# Reviewing an antibody Fv designed against a Rhodanobacter DUF2188 protein

The target was a DUF2188 domain-containing protein from an unclassified Rhodanobacter, possibly a single domain of it: MSVVFTIKEESNGLWGVYRDCELLIKQLTAAAAIKDGRELARLIHGQSGEAVTVALETPYSSILLARYAKPAPMLKLVAA

The starting binder was an antibody Fv: VH: QVQLVESGGGLVKPGGSLRLSCVSSGFIINKYDMSWVRQAPGGGLEWVANIQANTGKKYYVDSVKGRFTSSRDNTKNSLFLQLNSLRAEDTGIYYCTRIILSIDNWGQGTLVTVSS VL: DVVLTQSPLSLPVILGQPASISCRSSQSLVDDDGDTKLNWFQQRPGQSPRRLIYKASKRSSGVPERFSGSGSGTDFTLEISRVEAEDVGIYYCMQNLQYPYTFGQGTKVEIK

This is the structural model for those sequences.
Amino acid sequence: MSVVFTIKEESNGLWGVYRDCELLIKQLTAAAAIKDGRELARLIHGQSGEAVTVALETPYSSILLARYAKPAPMLKLVAA
Amino acid sequence: QVQLVESGGGLVKPGGSLRLSCVSSGFIINKYDMSWVRQAPGGGLEWVANIQANTGKKYYVDSVKGRFTSSRDNTKNSLFLQLNSLRAEDTGIYYCTRIILSIDNWGQGTLVTVSS
Amino acid sequence: DVVLTQSPLSLPVILGQPASISCRSSQSLVDDDGDTKLNWFQQRPGQSPRRLIYKASKRSSGVPERFSGSGSGTDFTLEISRVEAEDVGIYYCMQNLQYPYTFGQGTKVEIK
């Protein structure tokens, strides 16, 4: 998988959206963070076809919220 | 700390060219859609160009198509805007911006003045 | 192109009083997922713009709670519940539903 978004609670009871290890959006409600994280994932997948996952991280678990699969490879018609 | 720093503005005569640069820090430039926005002397804002993350697909406002070209150099973490065939109405402050859902960060801007 | 029309263009305000800025779009700004692609930016004197609101009503981090956005479809409002001296500047709405992205004309907020 090439891109991972993580929805994670910050220390003040508000939530952030991470791309890999980078915090992108902070001070959100959990619902808003999930919605924004899923929108970013759809955007990246729609632009390039990259595989993208969205996970909710809690102190106790990691919950898969969405997975946008990479299209199957196609090799057709052309050889150099 | 996300920072965007534009440069390359200046005074140029109509028909001239300039190359604007934007050096970014605190993020990897090819992971995000980036844009250029300009501000006219009267204060109005106009979106000029986008360059998409990873794909490099480019979009321009009609008034600059064929004259302006956006590009990036991922090894320098930099965004560029080549301004050709400049006109008086292109005068303004040019901002480099990052897009997360919408424009989330702006540079300080660089002034382009097109005057006889 | 989507045209955004702001009202008023000049807004004298009194410290501690509410203020309201309107933005009207020539077409609906709701996308296929039901999100409204309307944003508000503040530009203080001598500074670059900064985002206040995205998706019509979501406050960006670090933006004071006195700023709120509302509306849907074509009619949008930015409200400042109690104006402070630091709120002087120009406010712009912007749509990012479709290319070209477009801005309103701006509303200059100044203290009476």
């Amino acid at each position: 998988m090439s891109v991972v978004f993580t929805i994670k609670e910050e220390s003040n009871g508000l939530w952030g959206v991470y791309r890999d290890c980078e915090l992108l959006i902070k001070q959100l409600t959990a619902a808003a963070a999930i919605k924004d994280g899923r929108e970013l994932a759809r955007l990246i997948h729609g632009q390039s076809g990259e595989a993208v996952t969205v996970a909710l991280e809690t102190p106790y678990s990691s919950i898969l919220l969405a997975r946008y699969a990479k299209p199957a490879p196609m090799l057709k018609l052309v050889a150099a | 700390q996300v920072q965007l720093v534009e440069s390359g503005g200046g005074l140029v005569k109509p028909g001239g060219s300039l190359r604007l640069s934007c050096v970014s820090s605190g993020f990897i430039i090819n992971k995000y859609d980036m844009s250029w926005v300009r501000q006219a002397p009267g204060g109005g804002l106009e979106w000029v160009a986008n360059i998409q993350a990873n794909t490099g697909k480019k979009y321009y406002v009609d008034s600059v198509k064929g004259r302006f070209t956006s590009s990036r150099d991922n090894t320098k973490n930099s965004l560029f805007l080549q301004l050709n065939s400049l006109r008086a109405e292109d005068t303004g402050i040019y901002y480099c911006t990052r897009i997360i859902l919408s424009i989330d960060n702006w540079g300080q801007g660089t002034l382009v003045t097109v005057s006889s | 192109d989507v045209v955004l029309t702001q009202s008023p263009l000049s807004l004298p305000v009194i410290l501690g009083q509410p203020a309201s800025i309107s933005c009207r779009s020539s077409q609906s700004l709701v996308d296929d997922d039901g999100d409204t692609k309307l944003n508000w930016f503040q530009q203080r004197p001598g500074q670059s713009p900064r985002r206040l609101i995205y998706k019509a009503s979501k406050r960006s981090s670090g933006v004071p709670e006195r700023f709120s956005g509302s509306g849907s479809g074509t009619d949008f409002t930015l409200e400042i519940s109690r104006v402070e001296a630091e709120d002087v500047g120009i406010y712009y709405c912007m749509q990012n539903l479709q290319y070209p992205y477009t801005f309103g004309q701006g509303t200059k907020v100044e203290i009476k």

The site spanned a strand-and-loop stretch of the target, from Arg19 to Leu28, and a neighboring helical face, from Ala32 to Ser48. The heavy chain covered Arg19, Glu22, Gln47 and a hydrophobic patch formed by Leu24, Ile25 and Leu40. The light chain met Gln27 and the charged residues Asp36, Glu39 and Arg42.

Binder residues are labeled heavy or light and numbered sequentially along each chain; unlabeled residues belong to the target. All complexes were modeled, so every structure and outcome here is a prediction rather than a measurement.

## 1. Light Tyr54 to Glu

Changing light Tyr54 to Glu ranked far worse than the starting design, which was retained. This framework tyrosine had hydrogen-bonded to the target's Asp36. The variant could not be placed reliably, but replacing an aromatic hydrogen-bond donor with a carboxylate beside an aspartate plausibly cost surface coverage and added repulsion.

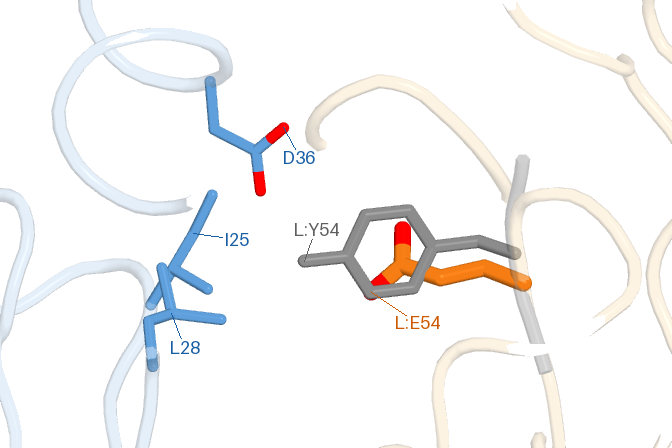
Light Tyr54 to Glu near Ile25, Leu28 and Asp36, with the old side chain gray, the new one orange and the target's residues blue. The close-ups each come from a single predicted structure, whose polar contacts are dashed; the text counts only contacts that most of the models share.

## 2. Light Lys58 to Arg

Substituting Arg for light Lys58 ranked better, making this the best design so far. The CDR-L2 lysine had formed a salt bridge with Asp36. Arginine kept it and also lay against Ala32, suggesting that its longer, flat-ended side chain covered more of the helix. The gain came despite the loss of salt bridges from heavy Lys31 to Asp20 and heavy Arg98 to Glu22.

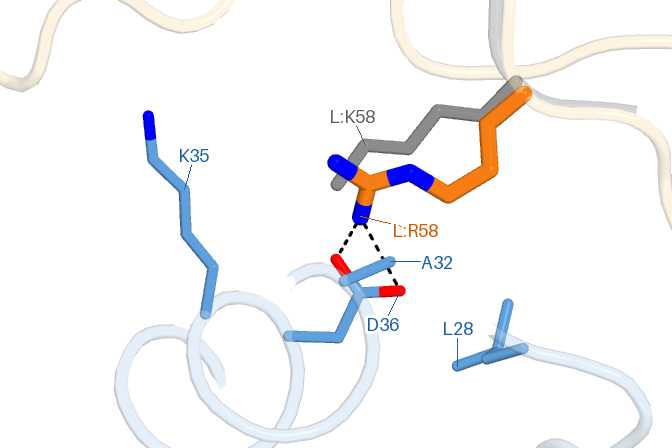
Light Lys58 to Arg beside the target's Leu28, Ala32, Lys35 and Asp36.

## 3. Heavy Phe27 and Lys31, light Arg58 and Ser61

Heavy Phe27 to Asp, heavy Lys31 to Leu, light Arg58 to Leu and light Ser61 to Asp were together expected to hurt greatly, and were dropped. No dependable complex emerged. Leucine at light 58 could not preserve the Asp36 salt bridge, and aspartate at heavy 27 put an acid where phenylalanine had grazed Glu22. Either could have contributed, but neither was tested alone.

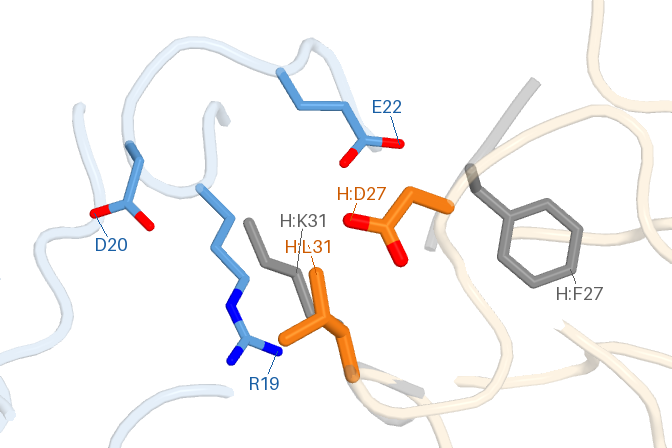
Heavy Lys31 to Leu and heavy Phe27 to Asp, laid onto the earlier pose near Arg19, Asp20 and Glu22.

## 4. Heavy Lys31 and Leu101, light Asp33 and Ser61

A variant combining heavy Lys31 to Trp, heavy Leu101 to Asn, light Asp33 to Glu and light Ser61 to Leu ranked far worse and was discarded. Its binding geometry was unresolved. Heavy Leu101 in CDR-H3 had nestled against Ile25, Asp36, Glu39 and Leu40, so a polar amide in that partly hydrophobic spot was one suspect. The bulkier residues at heavy 31, beside Arg19, and light 61, beside Lys26 and Gln27, were others.

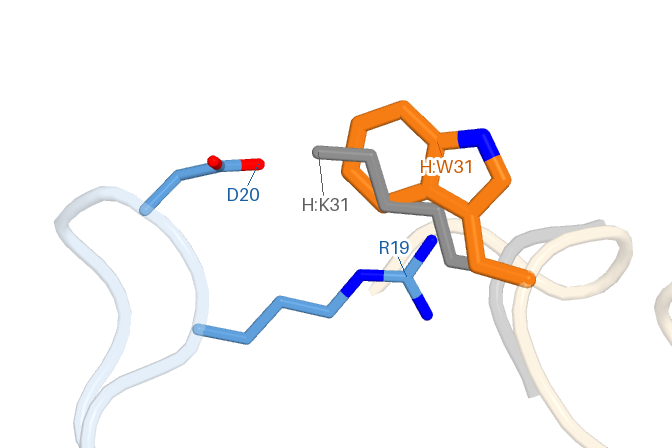
Heavy Lys31 to Trp, overlaid on the earlier pose beside Arg19 and Asp20.

## 5. Heavy Tyr32, Asn54, Thr55 and Ile100

This variant changed heavy Tyr32 to Gly, heavy Asn54 to Gln, heavy Thr55 to Leu and heavy Ile100 to Leu. It ranked far below the best design so far and was set aside, with no trustworthy placement. Glycine removed a side chain that had hydrogen-bonded to Glu22 and covered Leu24. Heavy Ile100 had also rested on Leu24, along with Ile25 and Leu40, so the patch may have been disturbed from two sides.

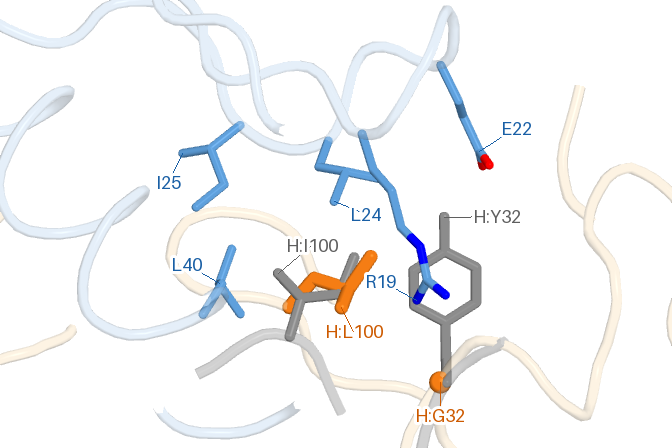
Heavy Ile100 to Leu and heavy Tyr32 to Gly on the earlier pose, with Glu22, Leu24, Ile25 and Leu40.

## 6. Heavy Tyr32 and Leu101, light Tyr54 and Ser61

Heavy Tyr32 to Ala, heavy Leu101 to Val, light Tyr54 to Leu and light Ser61 to Lys were jointly expected to hurt badly, and none was kept. The modeling settled on no convincing arrangement. The set removed the tyrosines facing Glu22 and Asp36, shortened a side chain touching Leu40, and put a positive charge near Lys26. Their separate effects could not be distinguished.

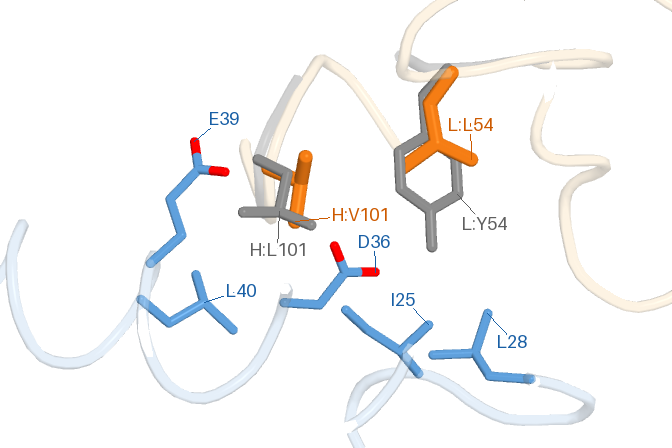
Heavy Leu101 to Val and light Tyr54 to Leu, superimposed on the earlier pose near Ile25, Asp36, Glu39 and Leu40.

## 7. Heavy Tyr32 to Arg

On its own, heavy Tyr32 to Arg ranked far worse and was rejected. Arginine might in principle have paired with Glu22, yet no reliable complex was found. A flexible, charged side chain probably covered Leu24 less well than the CDR-H1 tyrosine had, and it may have been repelled by nearby Arg19.

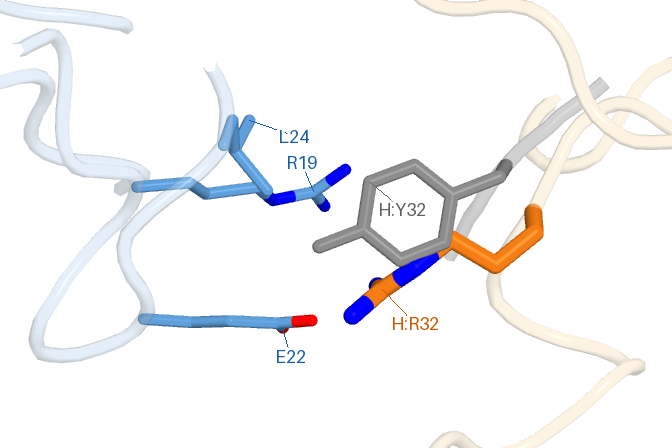
Heavy Tyr32 to Arg, placed on the earlier pose among Arg19, Glu22 and Leu24.

## 8. Heavy Asp33, Thr55 and Arg98, light Ser61

Combining heavy Asp33 to Glu, heavy Thr55 to Val, heavy Arg98 to Asn and light Ser61 to Pro gave a far worse ranking, leaving the best design so far unchanged. Heavy Asp33 and heavy Thr55 had both contacted Gln47, but the new contacts could not be established. Asparagine removed a positive charge near Glu22, and proline may have distorted CDR-L2 beside Lys26 and Gln27.

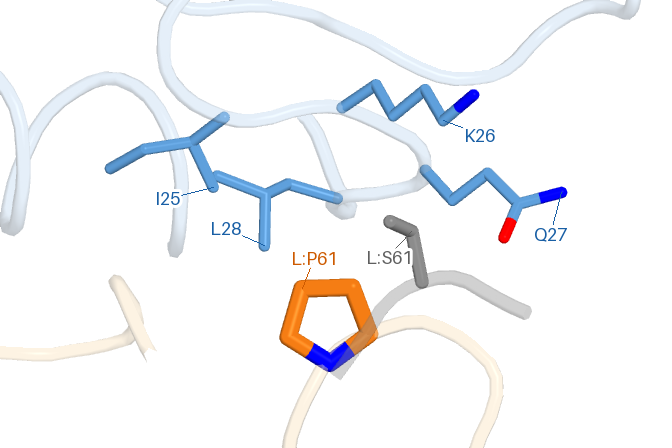
Light Ser61 to Pro next to Ile25, Lys26, Gln27 and Leu28.

## 9. Heavy Gly26, Gln52, Asn54 and Arg98

Heavy Gly26 to Ser, heavy Gln52 to Ala, heavy Asn54 to Tyr and heavy Arg98 to Asn together ranked far worse and were not carried forward. Only heavy Gln52, against Gln47, had made more than a glancing contact, so the old contacts explained little, and the new pose was uncertain. The recurrence of asparagine at heavy 98 cast suspicion on it without isolating it.

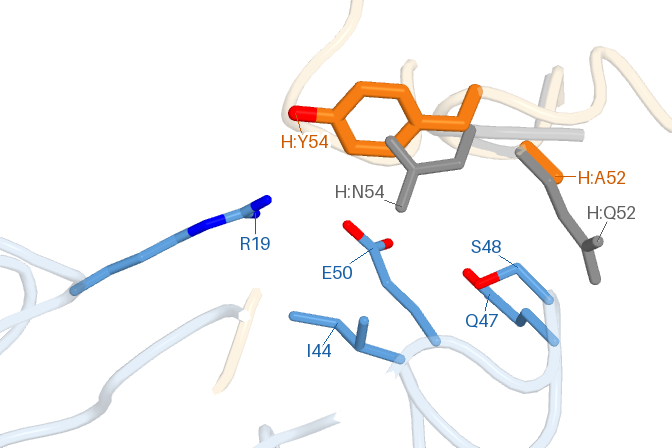
Heavy Asn54 to Tyr and heavy Gln52 to Ala, mapped onto the earlier pose near Ile44, Gln47, Ser48 and Glu50.

## 10. Heavy Asp33, Gln52 and Leu101, light Ser61

Heavy Asp33 to Glu, heavy Gln52 to His, heavy Leu101 to Ile and light Ser61 to Gly were together expected to help, and all four entered the best design so far. The longer glutamate kept the hydrogen bond to Gln47 and added close contact with it, while histidine also lay against Gln47. Isoleucine retained Glu39 and Leu40 but gave up Ile25 and Asp36, and glycine only brushed Lys26 and Gln27.

Elsewhere, heavy Lys31 regained its salt bridge to Asp20, and heavy Tyr32 again met Arg19. The Fv may have seated better overall, though no single substitution could take the credit.

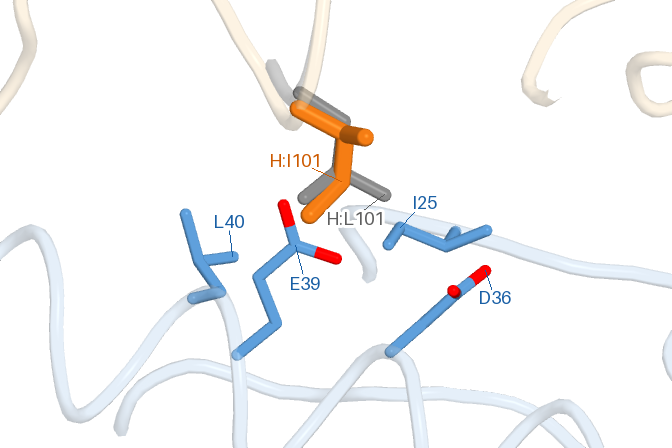
Heavy Leu101 to Ile with the target's Ile25, Asp36, Glu39 and Leu40.

## 11. Heavy Lys31, His52 and Ile101, light Gly61

With heavy Lys31 to Asp, heavy His52 to Lys, heavy Ile101 to Leu and light Gly61 to Ser, the design ranked worse, so these were dropped. Aspartate formed a salt bridge with Arg19 in place of the lysine's with Asp20, and the two reversions restored their earlier contacts. Lysine at heavy 52 still touched Gln47, but heavy Glu33 lost its hold on that residue and heavy Asn54 lost a hydrogen bond to the Ser48 backbone. Those losses may have outweighed the gains.

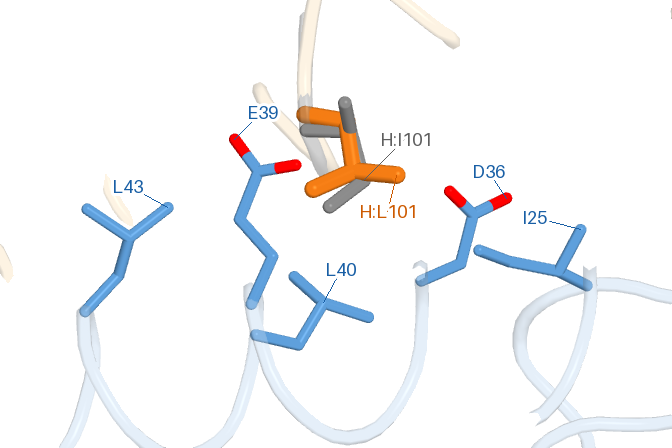
Heavy Ile101 to Leu among Ile25, Asp36, Glu39, Leu40 and Leu43.

## 12. Heavy Lys31 to Gly

Heavy Lys31 to Gly left the ranking about the same and was not adopted. The backbone hydrogen bond to Arg19 survived. Removing the side chain gave up contact with Arg19 and the Asp20 salt bridge, but also relieved the proximity of two positive charges, so the effects may have roughly canceled.

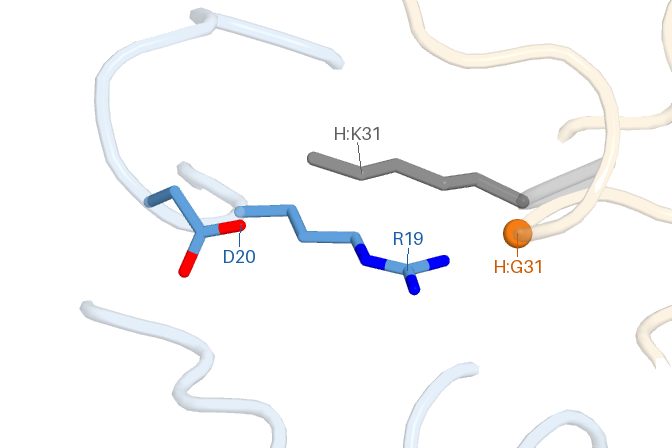
Heavy Lys31 to Gly beside Arg19 and Asp20.

## 13. Light Tyr54 to Trp

Replacing light Tyr54 with Trp was expected to make little difference, and tyrosine stayed. Tryptophan lost the hydrogen bond to Asp36 but lay against both that residue and Ile25. Heavy Ile101 gained contact with Asp36, while light Arg58 lost its close fit with Leu28, Ala32 and Asp36. Set against the glutamate result, this suggested that an uncharged aromatic ring mattered more here than the hydrogen bond itself.

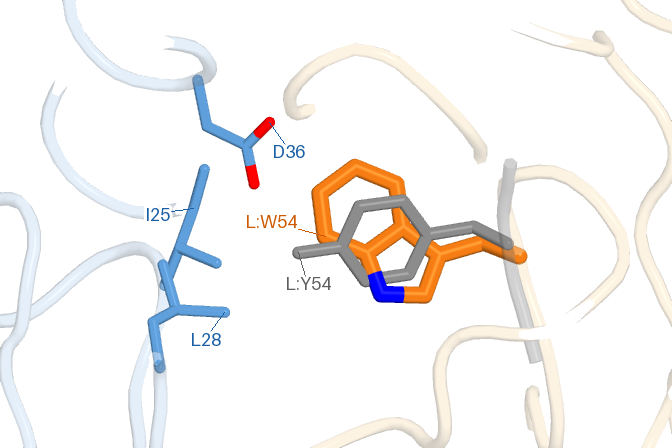
Light Tyr54 to Trp near Ile25, Leu28 and Asp36.

## 14. Heavy Lys31, Tyr32 and Ala53, light Asp33

Heavy Lys31 to Glu, heavy Tyr32 to Ile, heavy Ala53 to Asn and light Asp33 to Trp ranked about level with the best design so far, which stood. Glutamate formed a salt bridge with Arg19 and reached Val3 and Ile44. Isoleucine kept only the Arg19 contact, while heavy Ile28 and heavy Asn30 gained backbone hydrogen bonds along the target's strand.

Asparagine bonded to the Gln47 backbone, but heavy Glu33 lost Gln47. Tryptophan lay against Arg42 in place of a salt bridge. Heavy Tyr32 was thus replaceable in this setting, perhaps because the rearranged CDR-H1 compensated.

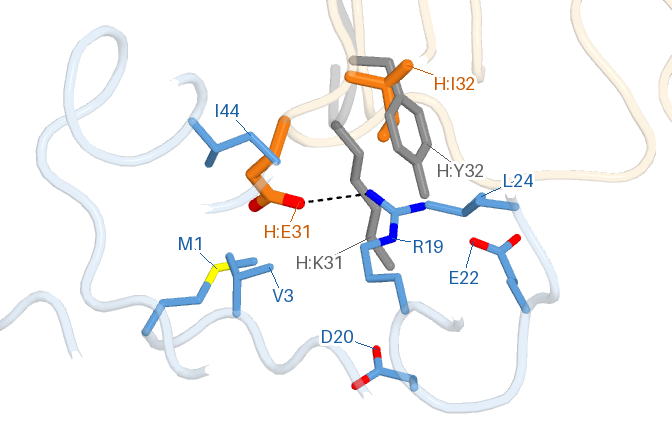
Heavy Lys31 to Glu and heavy Tyr32 to Ile with Val3, Arg19, Glu22, Leu24 and Ile44.

## 15. Heavy Thr55 to His

Heavy Thr55 to His ranked better and was kept. The CDR-H2 threonine had hydrogen-bonded to the Gln47 backbone and touched Ser48, whereas histidine made no persistent contact with the target. The contacts did not explain the improvement; an indirect effect on loop shape was one possibility.

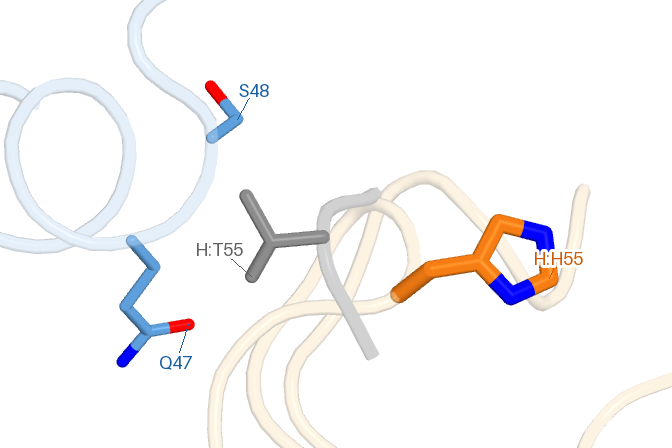
Heavy Thr55 to His near Gln47 and Ser48.

## The resulting design and what the target favors

The overall best design came from variant 15: VH: QVQLVESGGGLVKPGGSLRLSCVSSGFIINKYEMSWVRQAPGGGLEWVANIHANHGKKYYVDSVKGRFTSSRDNTKNSLFLQLNSLRAEDTGIYYCTRIIISIDNWGQGTLVTVSS VL: DVVLTQSPLSLPVILGQPASISCRSSQSLVDDDGDTKLNWFQQRPGQSPRRLIYKASRRSGGVPERFSGSGSGTDFTLEISRVEAEDVGIYYCMQNLQYPYTFGQGTKVEIK

It carried heavy Asp33 to Glu, Gln52 to His, Thr55 to His and Leu101 to Ile, plus light Lys58 to Arg and Ser61 to Gly. It ranked far better than the start, with moderate confidence in its predicted interface.

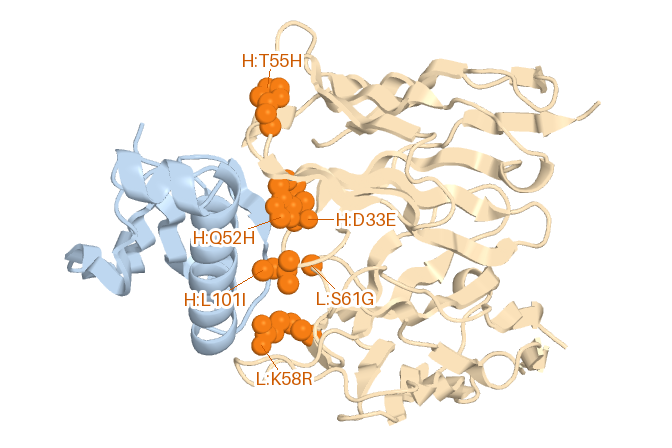
The whole final complex, with the target pale blue, the binder pale orange and side chains that differ from the start as orange spheres.

The predictions favored positive charge facing the target's Asp36 and Glu39, supplied by light Lys37, Lys55 and Arg58, with an aromatic residue at light 54. They favored branched hydrophobic side chains at heavy 100 and 101 over Leu24, Ile25 and Leu40, and heavy Tyr32 and Arg98 beside Glu22. Around Gln47, the preferred combination was heavy Glu33 and His52, with His55 nearby. Heavy 31 could do without its side chain, and light Asp33 paired with Arg42 but was replaceable in one combination.

The clearest things to avoid were glutamate at light 54 and arginine at heavy 32. Small residues at heavy 32 and asparagine at heavy 98 or 101 were also suspect, though only on evidence from combined substitutions.